# Side-chain swaps in a minibinder against a DUF6265 protein

Our target is a DUF6265 domain-containing protein from Hyphomonadaceae.

Target sequence: MKLSITTFTLLAGLSLSACGSAPAPQQTLADDLDWLIGCWATEQGTVEDWSSSDMNTLLGEGRSPRSDGTVFTEYLTISRNKDELYYLAAPTGTEPIMFTASERGAGMAVFENPDHDYPQRISYQRNGDTLSATISLMAGERSNQWIFAPCAD

Starting minibinder: SLLEEAIKLILKFMLEDLSPEEQQKIIKKLEEIAKKAKGKMKKIIEMYIEYLKSIAEAEAKRRKQ

The predicted pose of the binder on its target:
Amino acid sequence: MKLSITTFTLLAGLSLSACGSAPAPQQTLADDLDWLIGCWATEQGTVEDWSSSDMNTLLGEGRSPRSDGTVFTEYLTISRNKDELYYLAAPTGTEPIMFTASERGAGMAVFENPDHDYPQRISYQRNGDTLSATISLMAGERSNQWIFAPCAD
Amino acid sequence: SLLEEAIKLILKFMLEDLSPEEQQKIIKKLEEIAKKAKGKMKKIIEMYIEYLKSIAEAEAKRRKQ
């Protein structure tokens, strides 16, 4: 909670002095989400590797070692479309799923799909040199979390 | 890039209320992009093509009920 009831209704239109100049170029998505870019690993060997694909697209690859010696792979995409962000997950062997961004901030982003069985919510947060990923239901129930550090060279 | 073009089409299919004809046009365009793509990019696009086809088929069945 809660509602802030205050105070300032200030004029966003205040900066009206643009002398007919062209709009500023849009930043790349990698610039906006620079805190996510890189290779990330847990102590257990789970890896997420995030890179820029182009101006509006990040490509991620998740890899999880299995006890039988195989590696489970999931292809991830964050895409900007009409100023909205979408998280697309394509696990090998199962159907892809789409989540829509519901929150963004410095070093954090949350993606949601309330119609999915589980997870319904995927949250990333950067804290210094660590990256956390948390999945859950919409209100944070049944949460599972991974704490990643930069991949070893 | 091929992947960005594919993602735009995938998002259009999933977010917009499209006719069956429009859905098939998107699937055909994605198939052409997949022919040009290599490696992981090709795999990703093909996984989405299969998924979008399943959505279109399920919607077609609902329209006949």
């Amino acid at each position: 909670m809660k509602l802030s009831i205050t105070t300032f209704t200030l004029l966003a239109g205040l900066s009206l002095s643009a002398c007919g100049s062209a709009p500023a170029p849009q930043q790349t998505l990698a610039d906006d989400l620079d805190w996510l870019i890189g290779c990330w690993a847990t102590e257990q060997g789970t890896v997420e590797d995030w890179s820029s694909s182009d101006m509006n697209t990040l490509l991620g690859e998740g890899r999880s070692p299995r006890s039988d010696g195989t590696v489970f792979t999931e292809y991830l995409t964050i895409s900007r479309n009409k100023d909205e962000l979408y998280y697309l997950a394509a696990p090998t062997g199962t159907e892809p799923i789409m989540f829509t961004a519901s929150e963004r901030g410095a070093g954090m982003a949350v993606f949601e799909n309330p119609d999915h069985d589980y997870p319904q919510r995927i949250s990333y947060q950067r804290n210094g040199d660590t990256l956390s990923a948390t999945i859950s239901l919409m209100a944070g129930e049944r949460s599972n979390q991974w704490i990643f550090a930069p991949c070893a060279d | 890039s091929l992947l960005e073009e594919a993602i735009k089409l995938i998002l259009k299919f999933m977010l917009e209320d499209l006719s069956p004809e429009e859905q098939q046009k998107i699937i055909k365009k994605l198939e052409e992009i997949a022919k040009k793509a290599k490696g992981k990019m090709k795999k990703i696009i093909e996984m989405y093509i299969e998924y979008l086809k399943s959505i279109a088929e399920a919607e077609a069945k609902r329209r006949k009920q």

Every structure we look at is computed, and every verdict on binding comes from a prediction rather than a measurement.

## Round 1: Leu15Gln

We begin with Leu15Gln in the binder's first helix, and it is predicted to be deleterious. Leucine rests against the target's Tyr86 and Met98, whereas with glutamine the binder cannot be placed reliably. An aromatic ring and a methionine make a greasy surface, probably a poor home for a polar amide. The starting design remains the current lead.

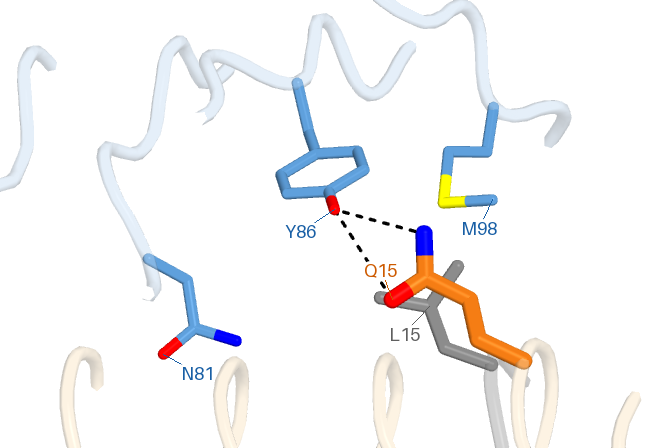
Leu15Gln beside the target's Asn81, Tyr86 and Met98, with the old side chain in gray, the new one in orange and target residues in blue. Throughout, dashed lines are the polar contacts of just the one model drawn; the description keeps to bonds found in a majority of the models.

## Round 2: Glu4Gln

Glu4Gln, earlier in the same helix, scores below the current lead. The glutamate lies against the target's Asp54, despite their like charges, and hydrogen-bonds to the target's Asn56. Glutamine removes the repulsion, but it loses that bond and only grazes Asp54, Asn56 and Thr57. The bond may be worth more than the repulsion costs, and Glu4 stays.

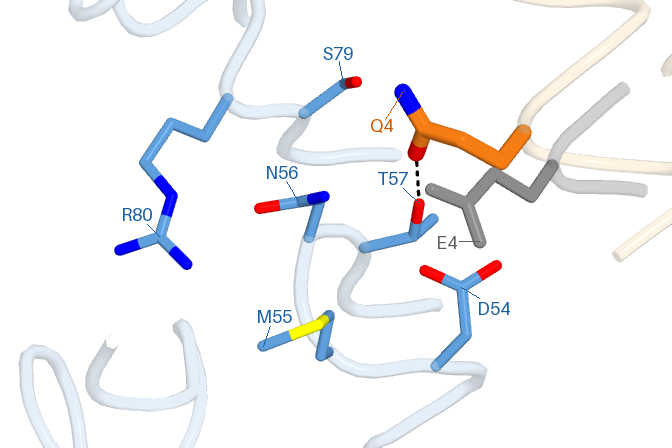
Glu4Gln with the target's Asp54, Asn56 and Thr57.

## Round 3: Ile7Val and Ile55Val

Together, Ile7Val in the first helix and Ile55Val in the third are predicted to be strongly beneficial. Ile7 sits against the target's Thr77 and Leu88, while the shorter valine just brushes those residues and Ser79. Binder position 55 makes no lasting target contact before or after.

These contacts don't explain the gain. Trimming a methyl group might let the helices settle differently, but neither swap is tested alone, so the credit belongs to the pair. Both go forward in the new lead.

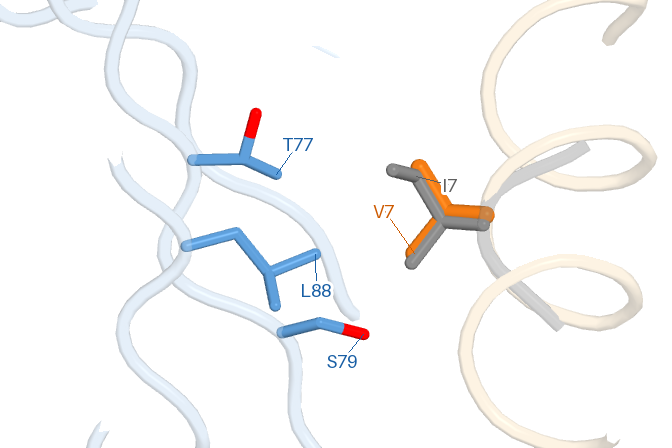
Ile7Val with the target's Thr77, Ser79 and Leu88.

## Round 4: Leu3Phe

With Leu3Phe, near the start of the first helix, the design scores far above the current lead. Leucine reaches only the target's Leu59. Phenylalanine keeps that contact and extends to the target's Thr57. The broad, flat ring probably covers more of this strand surface, where a threonine's methyl group can serve as a nonpolar partner. We carry Phe3 forward with the two valines.

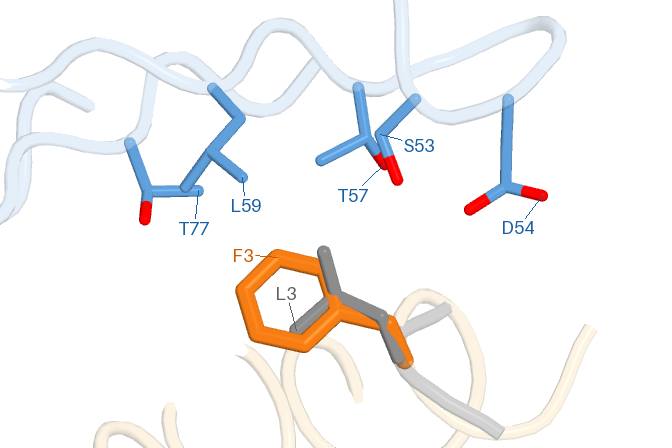
Leu3Phe with the target's Thr57 and Leu59.

## Round 5: Leu11Phe

Further along that helix, Leu11Phe is predicted to be strongly deleterious. Leu11 nestles among the target's Asn81, Tyr86 and Leu88, and the phenylalanine variant yields no trustworthy arrangement of the complex. Both side chains are hydrophobic, so shape is the likely problem: a rigid ring may not fit where a branched leucine does. We keep Leu11.

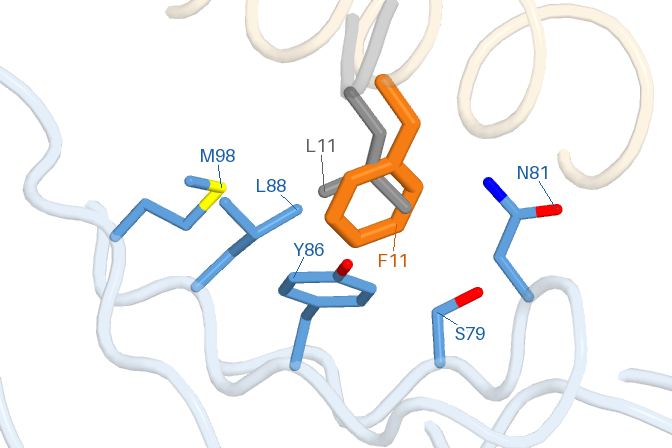
Leu11Phe with the target's Asn81, Tyr86 and Leu88.

## Round 6: Phe3Met

Phe3Met scores below the current lead. Methionine still meets the target's Leu59 but gives up Thr57. Elsewhere, a contact that the lead makes between binder Lys43 and target Tyr75 disappears. Methionine thus has the same limited reach that leucine had, which suggests that the ring's breadth matters as well as its greasiness.

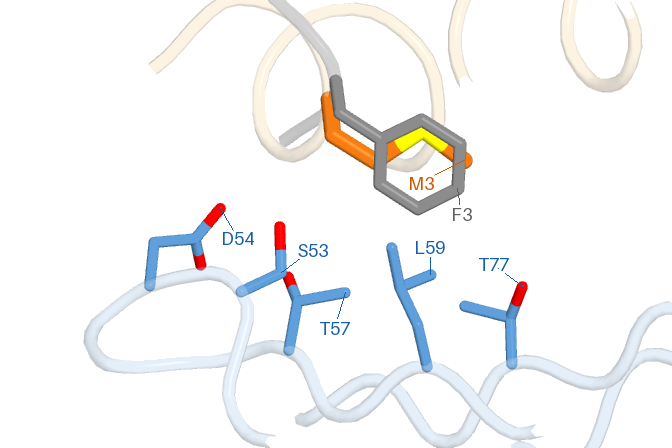
Phe3Met with the target's Thr57 and Leu59.

## Round 7: Glu4Asn

Next comes Glu4Asn, and the prediction is deleterious. The shorter, neutral side chain stays against the target's Asp54, but its hydrogen bond goes to Thr57 in place of Asn56. A bond to a neighboring residue apparently does not replace the one glutamate makes.

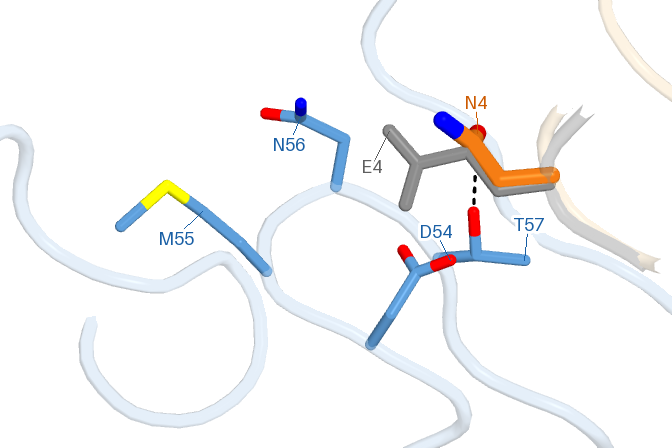
Glu4Asn with the target's Asp54, Asn56 and Thr57.

## Round 8: Glu4Gln and Lys43Tyr

Combining Glu4Gln with Lys43Tyr, in the third helix, gives a design that scores below the current lead. Gln4 touches the target's Asp54 and hydrogen-bonds to it through the backbone, but the link to Asn56 is gone. Tyr43 leans on the target's Tyr75, as lysine did, so the ring finds no new partner. We cannot apportion the loss from this round alone, and neither swap is kept.

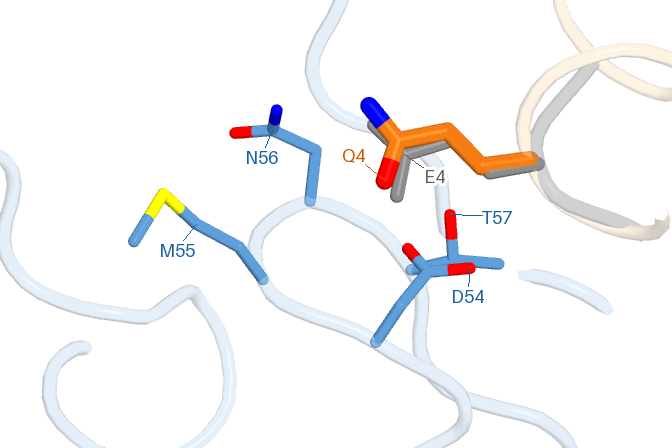
Glu4Gln with the target's Asp54, Asn56 and Thr57.

## Round 9: Ile44Lys

Also in the third helix, Ile44Lys is predicted to be severely deleterious. In the current lead, isoleucine spans the target's Leu59 and Tyr75. With lysine, the binder's position becomes uncertain. A charged amine pressed against this nonpolar patch would probably shed water without gaining a partner, so the result is chemically plausible. Ile44 remains.

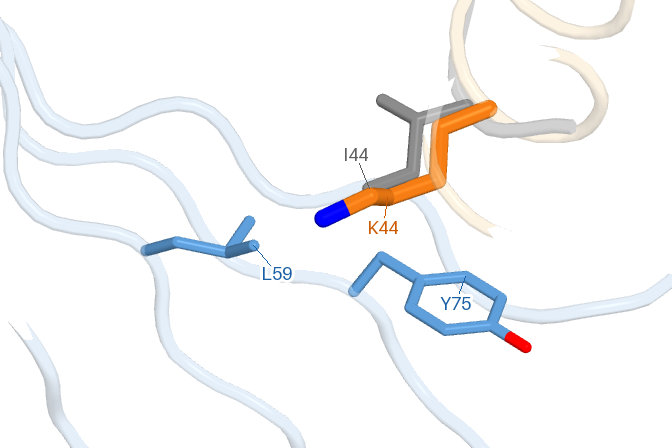
Ile44Lys, with the variant laid onto the earlier design's pose, beside the target's Leu59 and Tyr75.

## Round 10: Phe3Arg

Phe3Arg falls far below the current lead. Where phenylalanine covers the target's Thr57 and Leu59, arginine leaves us without a dependable model of the complex. Arginine is large and has a flat end, but that end is charged. Taken with leucine and methionine, this suggests that the site favors a side chain that is both broad and nonpolar.

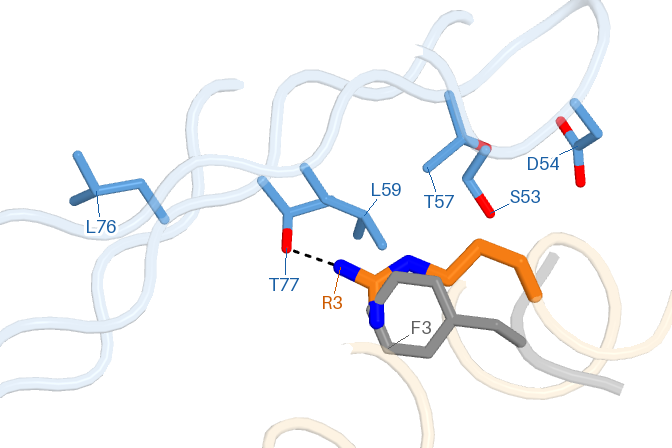
Phe3Arg with the target's Thr57 and Leu59.

## Round 11: Glu4Gln

Glu4Gln, now made alone on the current lead, is again predicted to be deleterious. Glutamine keeps contact with the target's Asp54 and lacks the hydrogen bond to Asn56. This swap is therefore enough to produce a loss like that in round 8, and Lys43Tyr need not have been at fault there.

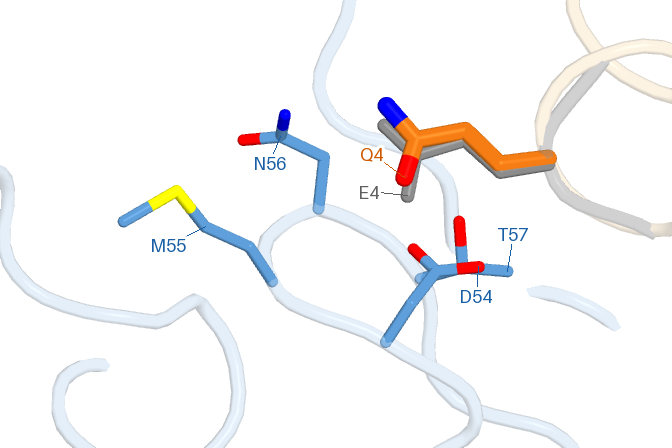
Glu4Gln with the target's Asp54 and Asn56.

## Round 12: Glu4Arg and Tyr48Ile

The pair Glu4Arg and Tyr48Ile scores far below the current lead. In the lead, Glu4 bonds to the target's Asn56, and Tyr48, in the third helix, lies over the target's Ala90 and Pro96. The variant has no convincing placement, so we have no new contacts to read. Aromatic rings often stack well on proline, and losing that could hurt, as could reversing the charge at position 4. This round cannot separate the two.

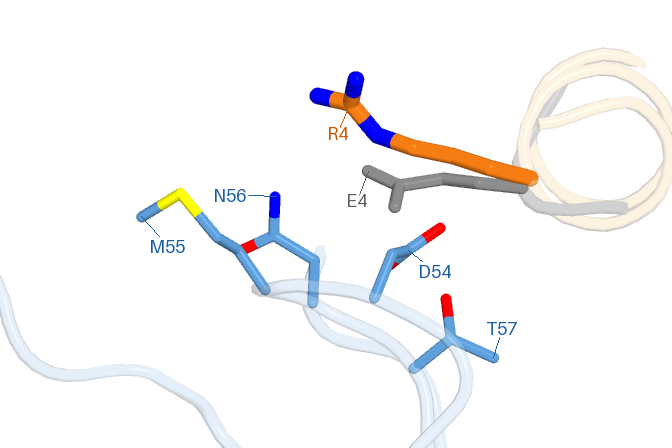
Glu4Arg with the target's Asp54, Asn56 and Thr57.

## Round 13: Met47Ile

In the third helix, Met47Ile is predicted to be neutral. Methionine touches the target's Tyr75 and Ala90, and isoleucine retains only Tyr75. The Ala90 contact seems dispensable as long as a hydrophobic side chain still meets the tyrosine. With no gain, the lead keeps Met47.

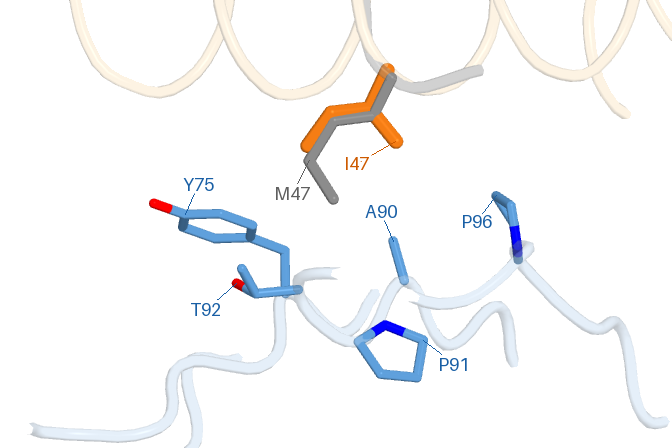
Met47Ile with the target's Tyr75 and Ala90.

## Round 14: Glu4His and Glu16Lys

For Glu4His with Glu16Lys, the prediction is strongly deleterious. Histidine touches the target's Asp54 and Asn56 but lacks glutamate's hydrogen bond, and binder Val7 loses the contact it has in the lead with target Thr77. Binder position 16, in a loop, has no persistent target contact with either side chain. The visible changes are in the first helix, yet a charge reversal can act at a distance, so neither swap takes sole blame.

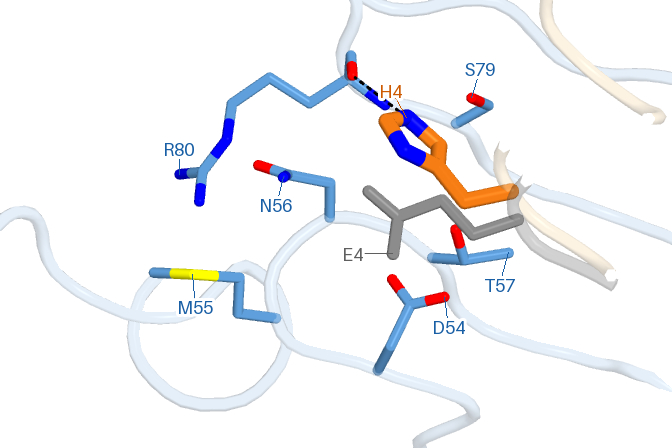
Glu4His with the target's Asp54 and Asn56.

## Round 15: Glu4Arg and Lys43Val

Glu4Arg together with Lys43Val scores far below the current lead. Arginine lies along the target's Asp54 and Asn56 and hydrogen-bonds to Ser79 and the backbone of Arg80. It does not bond to Asn56, and no salt bridge to Asp54 appears. Val43 only skims the target's Tyr75, where lysine made proper contact. Meanwhile, the target's Thr77 exchanges binder Val7 for Phe3, hinting that the first helix has shifted. Either swap may be responsible, and the new hydrogen bonds do not make up the loss.

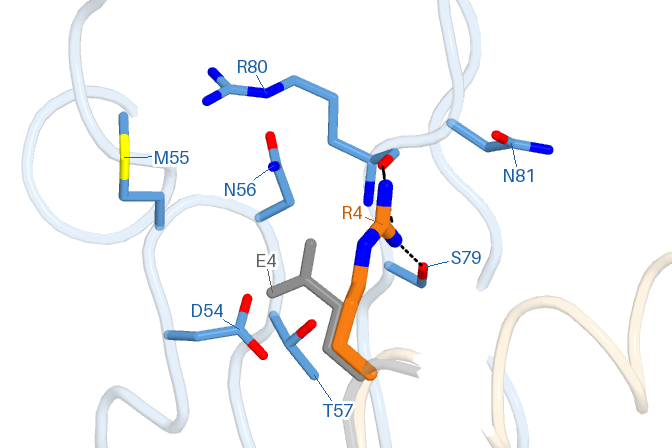
Glu4Arg with the target's Asp54, Asn56, Ser79 and Arg80.

## Round 16: Met47Gln

Met47Gln is predicted to be strongly deleterious. Glutamine keeps the target's Ala90 and hydrogen-bonds to the backbone at Pro91 and Thr94, but it leaves Tyr75, as does binder Lys43. Compare isoleucine, which kept Tyr75, dropped Ala90 and made no real difference. We can infer that nonpolar cover on Tyr75 matters more than these added polar bonds.

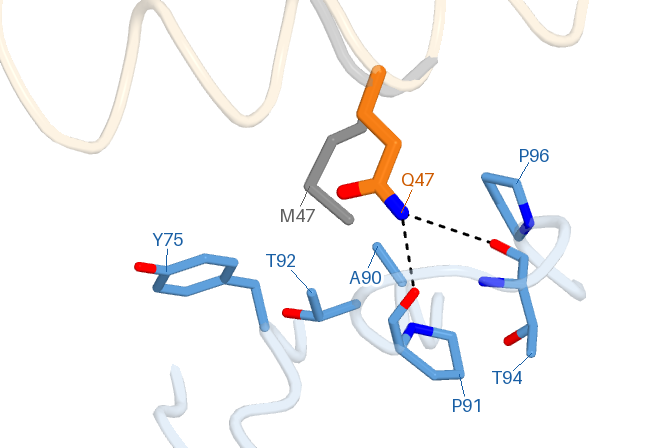
Met47Gln with the target's Tyr75, Ala90, Pro91 and Thr94.

## The final design

The best design overall is the lead from round 4, carrying Leu3Phe, Ile7Val and Ile55Val. It scores far above the start, and its interface is predicted with confidence.

Final sequence: SLFEEAVKLILKFMLEDLSPEEQQKIIKKLEEIAKKAKGKMKKIIEMYIEYLKSVAEAEAKRRKQ

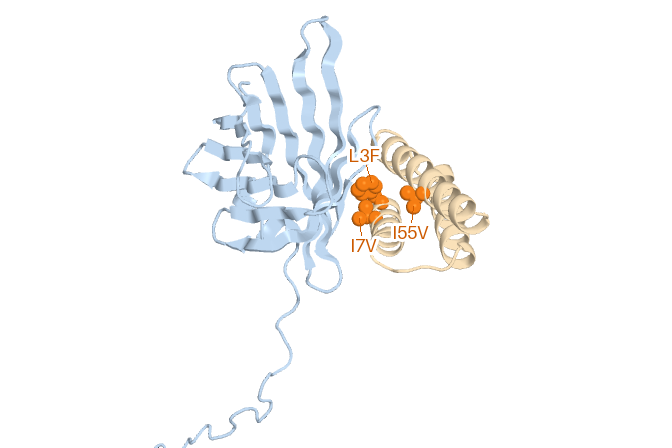
The whole final complex, with the target in pale blue, the binder in pale orange and the side chains that differ from the start as orange spheres.

## What this target wants from a binder

The predictions favor two helices laying mostly nonpolar side chains across the target's strands. In the binder's first helix, that means an aromatic ring at position 3 over the target's Thr57 and Leu59, and leucines at 11 and 15 around its Tyr86. Valine at 7 is favored in company with valine at 55. Position 4 does best as glutamate bonded to the target's Asn56, even with Asp54 close by.

In the third helix, the predictions favor hydrophobic cover for the target's Tyr75, from isoleucine at 44 and methionine or isoleucine at 47. Binder Lys43 and Tyr48 also contact the target, but are never changed alone. Other modelled contacts go untested: binder Ser1 with target Asp54, Met14 with target Met98, Tyr51 with target Glu95 and Pro96, and the salt bridge from binder Lys40 to target Glu61.

The predictions argue against charge at binder positions 3 and 44, a polar amide at 15 or 47, and a bulky ring at 11. They also discourage replacing Glu4 just to relieve a like-charge pairing, or giving up nonpolar contact with the target's Tyr75 in exchange for hydrogen bonds.